The target was the CRISPR-associated endoribonuclease Cas2 from Eubacteriales.

Target sequence: MRVIVFFDLPVLTESNRREYRTFRKFLIKSGFMMVQESVYCKLAQNSSVADIVVDNIKKNKPPEGLVQVLRVTEKQYNKMDFIVGEIIYVQ

Starting nanobody, numbered sequentially along the chain: QVQLQESGGGLVQAGGSLRLSCAASGSTVANKVITWYRQAPGKQREWVATMFKLNLTFYASSVEGRFTLSRDNAKNTVYLQMNSLKPEDTAVYYCNLVANARQYWGQGTQVTVSS

The two are predicted to dock like this:
């Protein structure tokens, strides 16, 4: 199964931006891979492992903002749909 | 103030289709996390589908292949296309939007699927 973490954190103050960077680093060090901006995913072998992963996120959540977790099966994850993406070219 | 209004629910025969709408005001739907939930009488609220930024979308296994979540940024509206409906899909459907580090909920729209 996959544990998907997605978040909407404030970035207005320097403290906000520092907490954003800290949480992102925590996710990467914890073995999460970025799916897209503010959406991270980690493989968990089973429900018990997924529970541990979620508990670790709870212990390390930022002081402000919204952090959400969605657990999906490998079948659900493999049926992930991109409806339309936009390609932005930067010169 | 962000407000969400669901519509498009109703009575439909099994095997039929409905399209639910979630119209937003006070926030755009573009590049927001949008989720549909449903709640049948006497049951806990059930996750149905989530659309992330860049339209990355996940569906509950019970609706996979039958439901399609989309958004129309020009109309500031999100749609849940529900095909091959079953009596088990009978519920109040709620739209949820995440903006400004908060969740916003609509009032819900009733979907009833008769056998």
């Amino acid at each position: 199964m996959r544990v998907i973490v997605f978040f909407d954190l404030p970035v207005l103050t320097e403290s906000n931006r520092r907490e954003y960077r800290t949480f992102r680093k925590f996710l990467i060090k914890s073995g999460f891979m970025m799916v897209q901006e503010s959406v991270y995913c980690k493989l968990a072998q089973n429900s018990s492992v997924a529970d541990i992963v979620v508990d670790n996120i709870k212990k390390n959540k930022p002081p402000e903002g919204l952090v959400q977790v969605l657990r999906v099966t490998e079948k659900q994850y493999n049926k992930m749909d991109f409806i339309v993406g936009e390609i932005i070219y930067v010169q | 103030q962000v407000q969400l209004q669901e519509s498009g629910g109703g009575l439909v025969q099994a095997g039929g289709s409905l399209r639910l709408s979630c119209a937003a005001s006070g926030s755009t739907v573009a590049n927001k996390v949008i989720t549909w939930y449903r709640q049948a009488p006497g049951k806990q609220r059930e996750w149905v589908a989530t659309m992330f930024k860049l339209n990355l979308t996940f569906y509950a296994s019970s609706v996979e292949g039958r439901f399609t979540l989309s958004r129309d940024n020009a109309k500031n509206t999100v749609y849940l296309q529900m095909n091959s409906l079953k009596p088990e899909d009978t519920a109040v459907y709620y739209c949820n939007l995440v903006a400004n580090a908060r969740q916003y909920w609509g009032q819900g729209t009733q979907v009833t699927v008769s056998s």

Every structure and binding outcome here was a computed prediction, with no laboratory measurement behind it.

## Round 1: K53R/Y59D

We began in the nanobody's CDR2 loop with K53R/Y59D. Both original residues reached the target through backbone hydrogen bonds, K53 to the target's Q36 and Y59 to its Q76.

Predicted binding was essentially unchanged, and the starting design remained the current lead. Both bonds survived, although the binder's E64 lost contact with target K79. A bond made by the main chain can often outlast a change of side chain, which probably explained the tolerance.

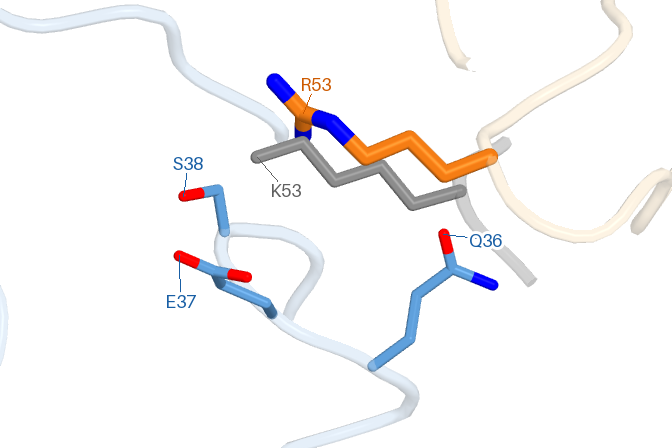
K53R beside target Q36, E37 and S38, with the old side chain in gray, the new one in orange and the target's residues in blue. Only one of the repeated predictions is pictured each time, with dashes for its possible hydrogen bonds; the text goes by what most predictions agree on, which may be fewer bonds.

## Round 2: F58L

Next came F58L, also in CDR2. The phenylalanine ring lay against a largely hydrophobic patch formed by the target's I4, Y77 and M80.

The variant scored about level with the current lead and was not kept. Of those partners, leucine retained only M80. Apparently a smaller nonpolar side chain was enough here, and the ring's longer reach added little.

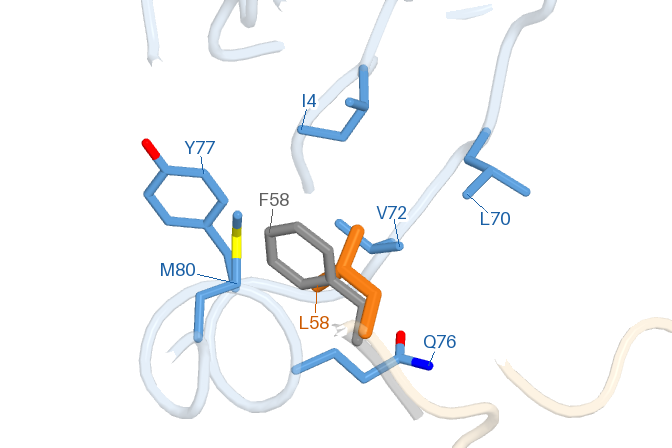
F58L among target I4, V72, Y77 and M80.

## Round 3: L56I/F58L

This round combined two CDR2 mutations, L56I/F58L. The binder's L56 rested on target Q36 and M80, while F58 met I4, Y77 and M80.

Predicted binding was far weaker, and the pair was dropped. The nanobody could no longer be placed reliably on the target, so there were no new contacts to read. Since F58L alone had been tolerated, suspicion fell on L56I, or on changing two neighbors of M80 at once.

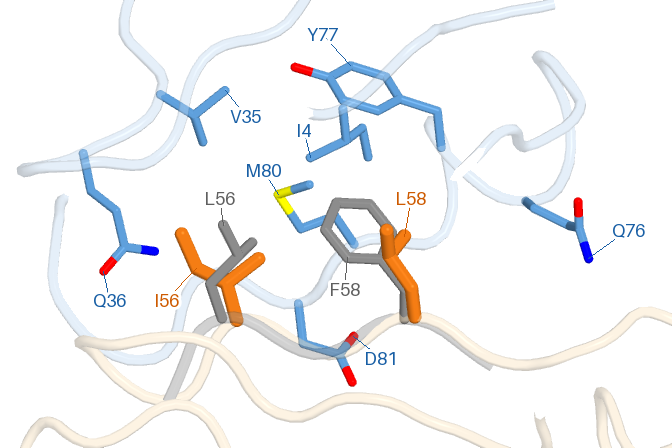
L56I/F58L near target I4, Q36, Y77 and M80.

## Round 4: F58Y

F58Y added a hydroxyl group to the binder ring that sat against target I4, Y77 and M80.

That addition was predicted to destabilize the complex severely and was discarded. No dependable binding arrangement emerged. With phenylalanine and leucine both acceptable, a plausible reading was that the patch had no room, or no hydrogen-bonding partner, for a polar tip. Burying a hydroxyl costs its bonds to water.

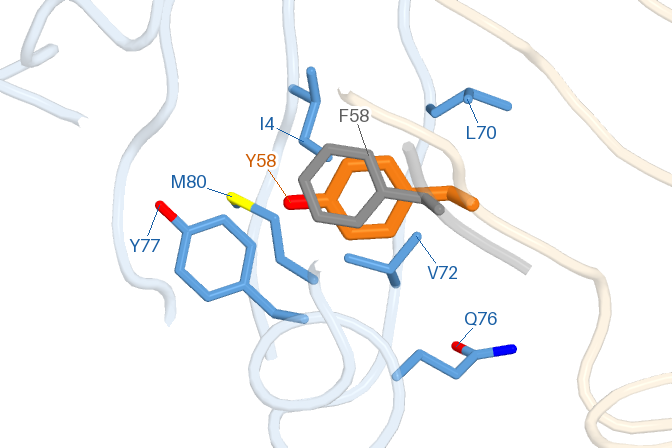
F58Y with target I4, L70, V72, Y77 and M80.

## Round 5: V98L

Moving to CDR3, V98L lengthened a side chain that touched the target's L66.

The variant scored far below the current lead, so valine stayed. Its position on the target was too uncertain to interpret. Leucine is as nonpolar as valine, so size or shape was the likelier problem, perhaps through crowding near L66.

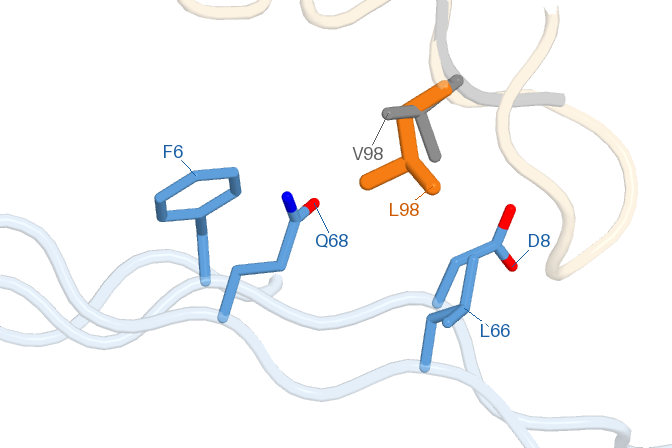
V98L alongside target F6, D8, L66 and Q68.

## Round 6: L56I

Here L56I was tested alone, at the CDR2 position that contacted target Q36 and M80.

Predicted binding was sharply reduced, and the mutation was rejected. Again the model settled on no trustworthy complex, showing that L56I was sufficient to account for the loss in round 3. Isoleucine has the same atoms as leucine but branches next to the backbone, which may have strained the loop or spoiled its fit against M80.

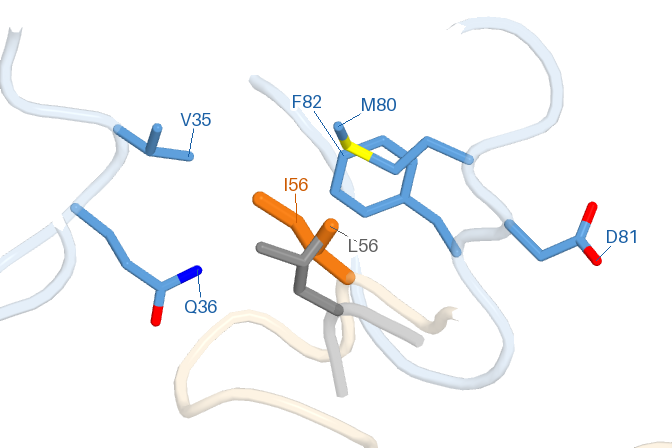
L56I near target V35, Q36, M80 and F82.

## Round 7: F52D/F58L

F52D/F58L replaced two aromatic residues in CDR2. The binder's F52 covered target F6 and V39, and F58 lay against I4, Y77 and M80.

Together they were expected to hurt binding badly, and the starting design remained the current lead. The pair yielded no credible docked structure. Given the tolerance for F58L alone, F52D was the likely cause: it would put a small, charged carboxylate against a greasy surface that could not replace its surrounding water.

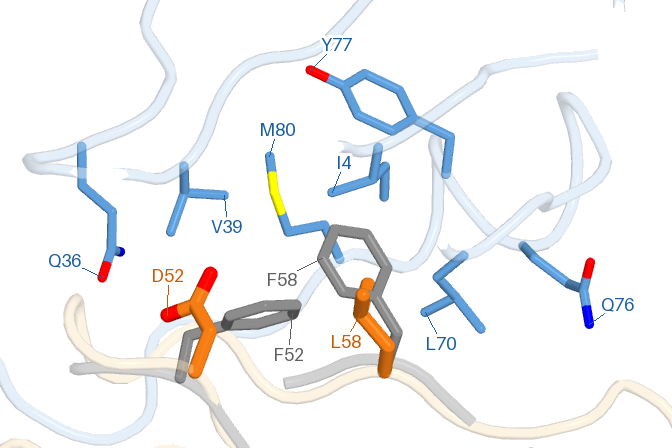
F52D/F58L, laid onto the earlier design's pose, with target I4, F6's neighbor V39, Y77 and M80.

## Round 8: A101H

Back in CDR3 came A101H. The alanine made a backbone hydrogen bond to the target's D8 and touched G65.

Predicted binding improved, and this variant became the current lead. Histidine preserved the backbone bond, added a side-chain hydrogen bond to D8, and nestled against D8 and P10. Its ring seemed well suited to this spot, offering both a donor for the acidic aspartate and a flat face for the proline.

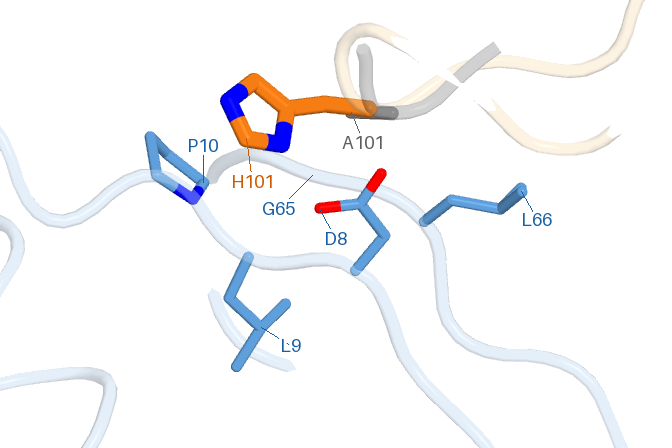
A101H among target D8, L9, P10 and G65.

## Round 9: V33F

In CDR1, V33F enlarged a side chain whose only close partner was the target's F6.

The mutation was predicted to stabilize the complex and joined H101 in the current lead. The new ring reached target F7 and V39 as well as F6. Elsewhere, binder F52 gained contact with target I4 and binder V98 with target D8, while binder Q103 lost a hydrogen bond to target Q68. Phenylalanine probably filled hydrophobic space that valine had left open.

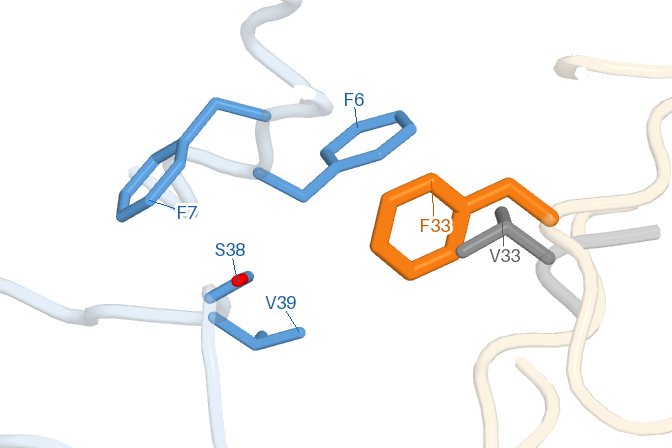
V33F against target F6, F7, S38 and V39.

## Round 10: F33Y/T50S

F33Y/T50S altered two binder residues that shared the target's F6. F33 also touched F7 and V39, while T50 approached from CDR2.

This pair scored below the current lead and was set aside. Tyrosine kept the ring's contacts and formed hydrogen bonds to the backbone of target F7 and S38. Serine lost F6 and only grazed L70, which binder F58 now contacted. The missing threonine methyl or the cost of burying a hydroxyl could have outweighed the new bonds, but the two mutations were not tested separately.

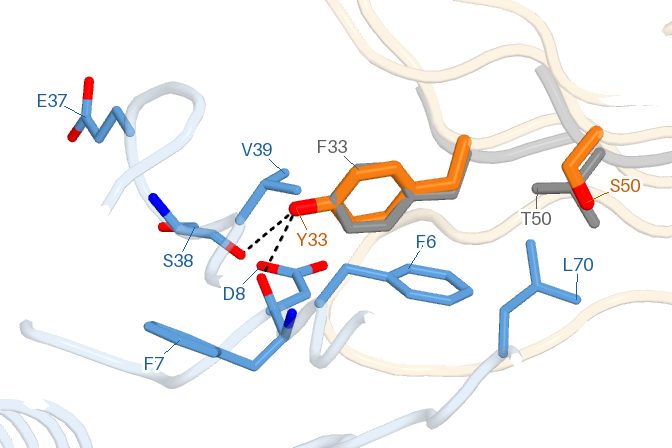
F33Y/T50S with target F6, F7, S38, V39 and L70.

## Round 11: F58L/V98A

F58L/V98A shortened side chains in CDR2 and CDR3. By now the binder's F58 touched target I4, V72, Y77 and M80, and V98 touched D8 and L66.

Predicted binding was stronger, and both mutations were carried forward. L58 held on to M80, while A98 only brushed D8, L66 and Q68. Meanwhile, the binder's framework residue W47 gained target V72, and its F52 gained M80. Less bulk may have let the surfaces settle together, consistent with the poor showing of V98L. F58L had been neutral in an earlier background, but neither mutation was isolated in this one, so the credit belonged to the pair.

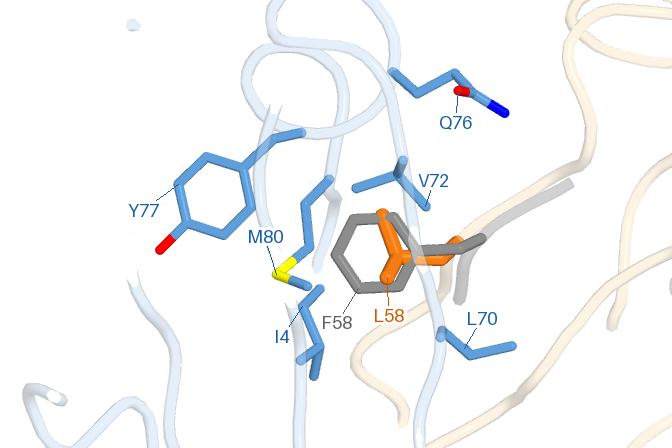
F58L with target I4, V72, Y77 and M80.

## Round 12: K53R

K53R was then tried by itself. The binder's lysine was still tied to target Q36 by a backbone hydrogen bond.

Predicted binding hardly moved, and the current lead kept its lysine. Arginine retained the bond, leaned against Q36 and added a hydrogen bond to the backbone of target E37. Those extra contacts brought no clear gain, possibly because fixing a long, flexible side chain in place offset their value.

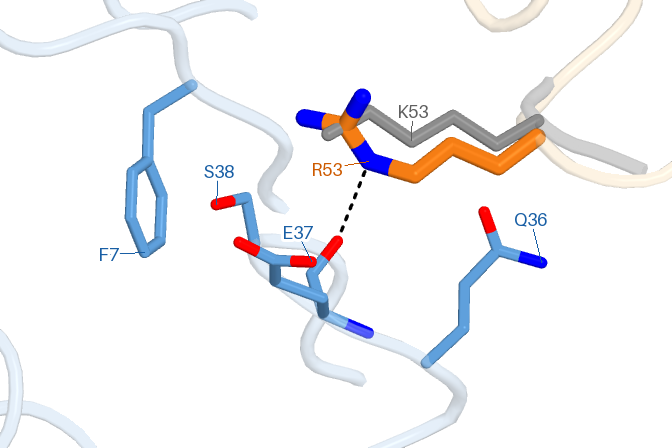
K53R next to target Q36, E37 and S38.

## Round 13: L54I

L54I changed the branching of a CDR2 side chain that contacted the target's I87.

The change was expected to hurt binding and was not retained. I54 made a backbone hydrogen bond to target Q36, but the I87 contact disappeared and binder F52 lost M80. As at position 56, branching close to the backbone may have shifted the loop, here giving up useful nonpolar contact.

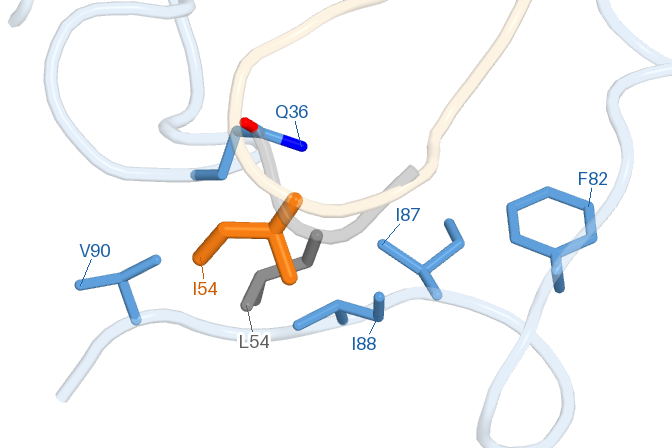
L54I near target Q36, F82 and I87.

## Round 14: F33L/T57I

F33L/T57I involved both CDR1 and CDR2. The binder's F33 sat against target F6, F7 and V39, whereas T57 merely skimmed M80, D81 and I83.

Predicted binding fell steeply, leaving the current lead in place. No convincing bound structure was obtained. Losing the ring could have loosened the interface, but the still smaller valine had supported a modelled complex at the start. T57I therefore remained a suspect too, and the cause was unresolved.

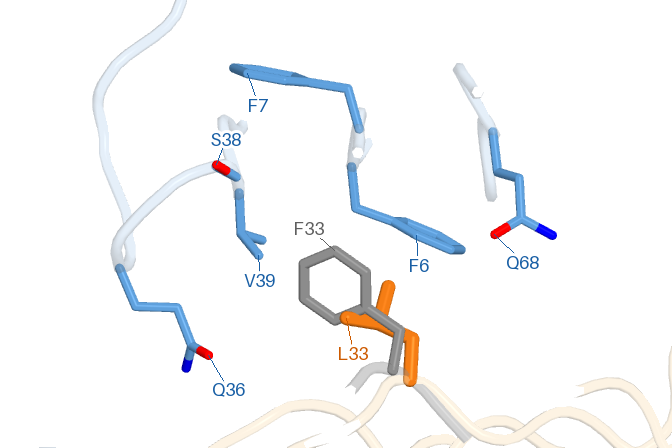
F33L with target F6, F7, S38 and V39.

## Round 15: K53R/N96Q

This round paired K53R in CDR2 with N96Q in CDR3. K53 had its backbone bond to target Q36, and N96 lay just at the edge of contact with target Q68.

The variant scored above the current lead and replaced it, bringing both mutations forward. R53 repeated its earlier interactions with Q36 and the E37 backbone, and Q96 formed a hydrogen bond to Q68. Because K53R alone had made little difference to the same design, the gain most likely came from N96Q, alone or together with the arginine. Glutamine's extra methylene seemed to bring the amide within bonding distance.

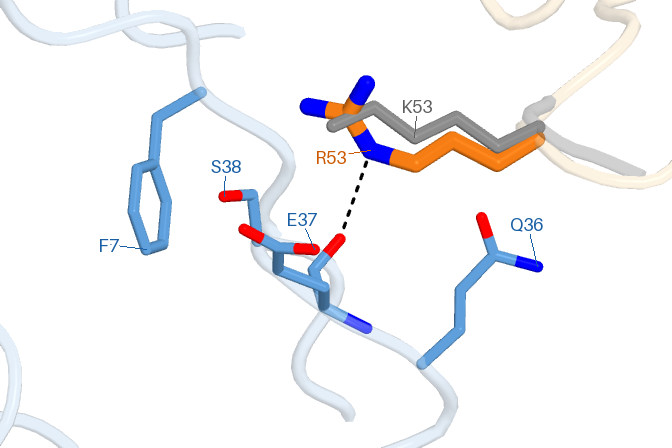
K53R with target F7, Q36, E37 and S38.

## Round 16: L58F/H101A

L58F/H101A restored two starting residues. The binder's L58 touched target V72 and M80. H101 bonded to target D8 through both backbone and side chain, lay against D8, L9 and P10, and shared a main-chain hydrogen bond with L66.

The double reversion was predicted to destabilize the complex, so L58 and H101 stayed. Alanine kept the backbone bond to D8 and contact with L9 and P10, but lost the side-chain bond and the link to L66. F58 reached I4, Q76, Y77 and M80, while binder T50 and F52 gained target L70 and F52 lost M80. Round 8 made the missing histidine a likely cause, though L58F could have contributed.

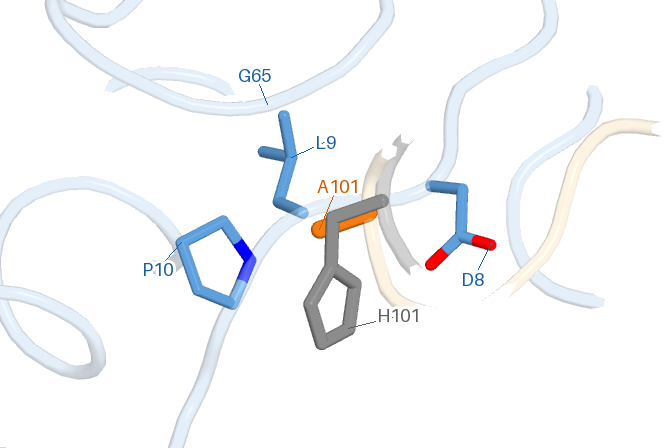
H101A beside target D8, L9, P10 and G65.

## Round 17: R53P

R53P put a rigid ring into CDR2. The arginine had been bonded to target Q36 through its own backbone, had rested against that residue, and had reached the E37 backbone.

Predicted binding was reduced, and arginine was retained. Proline kept only the backbone bond to Q36, and binder F33 lost target F7. Since lysine had done about as well without arginine's extra contacts, their loss was an incomplete explanation. Proline's restricted backbone may have disturbed how the loops sat.

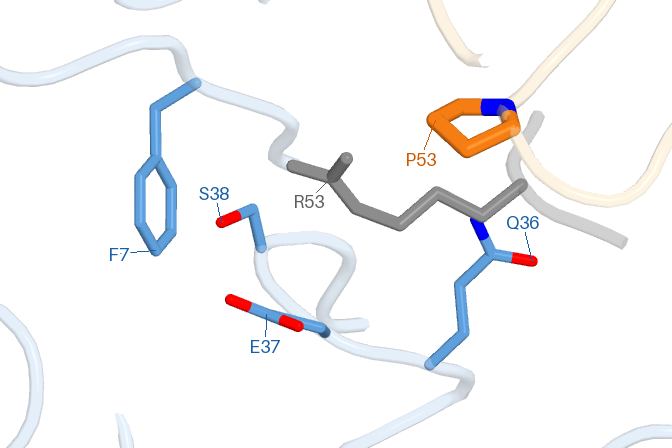
R53P near target F7, Q36, E37 and S38.

## Round 18: F52W/L54Y

F52W/L54Y enlarged two CDR2 side chains. The binder's F52 contacted target F6, V39 and M80, while L54 by this stage had no consistent partner.

The variant scored far below the current lead and was rejected. Tryptophan kept the phenylalanine's partners and added target I4, tyrosine made only glancing contact with I87, and binder R53 no longer rested against Q36. Crowding of the loop was possible, but these contacts did not explain so large a loss or show which mutation caused it.

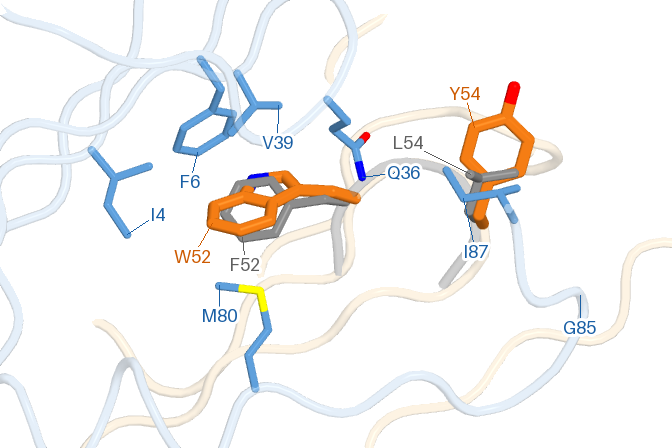
F52W/L54Y with target I4, F6, Q36, V39, M80 and I87.

## The final design

The best design was the one from round 15, carrying V33F/K53R/F58L/N96Q/V98A/A101H. Its predicted binding was far stronger than that of the starting nanobody, and its interface was modelled with confidence.

Final sequence: QVQLQESGGGLVQAGGSLRLSCAASGSTVANKFITWYRQAPGKQREWVATMFRLNLTLYASSVEGRFTLSRDNAKNTVYLQMNSLKPEDTAVYYCQLAANHRQYWGQGTQVTVSS

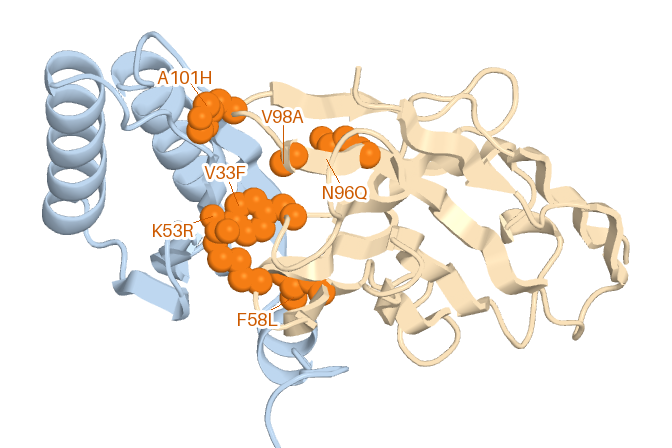
The whole final complex, with the target in pale blue, the binder in pale orange and the side chains that differ from the start as orange spheres.

## What the predictions favored

The predictions favored closely fitted, largely nonpolar cover for the target's hydrophobic strands. Binder F33, T50 and F52 gathered around target F6, with phenylalanine at 33 and 52 also reaching V39. Binder W47 covered target L70 and V72, and leucines at 56 and 58 met M80.

Around that surface, the predictions favored polar groups with the right reach: histidine at 101 for target D8 and its neighboring loop, and probably glutamine at 96 for target Q68. Binder positions 53 and 59 supplied backbone bonds to target Q36 and Q76, with lysine or arginine acceptable at 53. A small residue suited position 98.

The single mutations to avoid were isoleucine at 54 or 56, proline at 53, tyrosine at 58 and leucine at 98. Aspartate at 52 also looked unfavorable, as did the pairs F33Y/T50S, F33L/T57I and F52W/L54Y. Across these rounds, the predictions favored a matching shape and well-placed hydrogen bonds over simply adding bulk or contacts.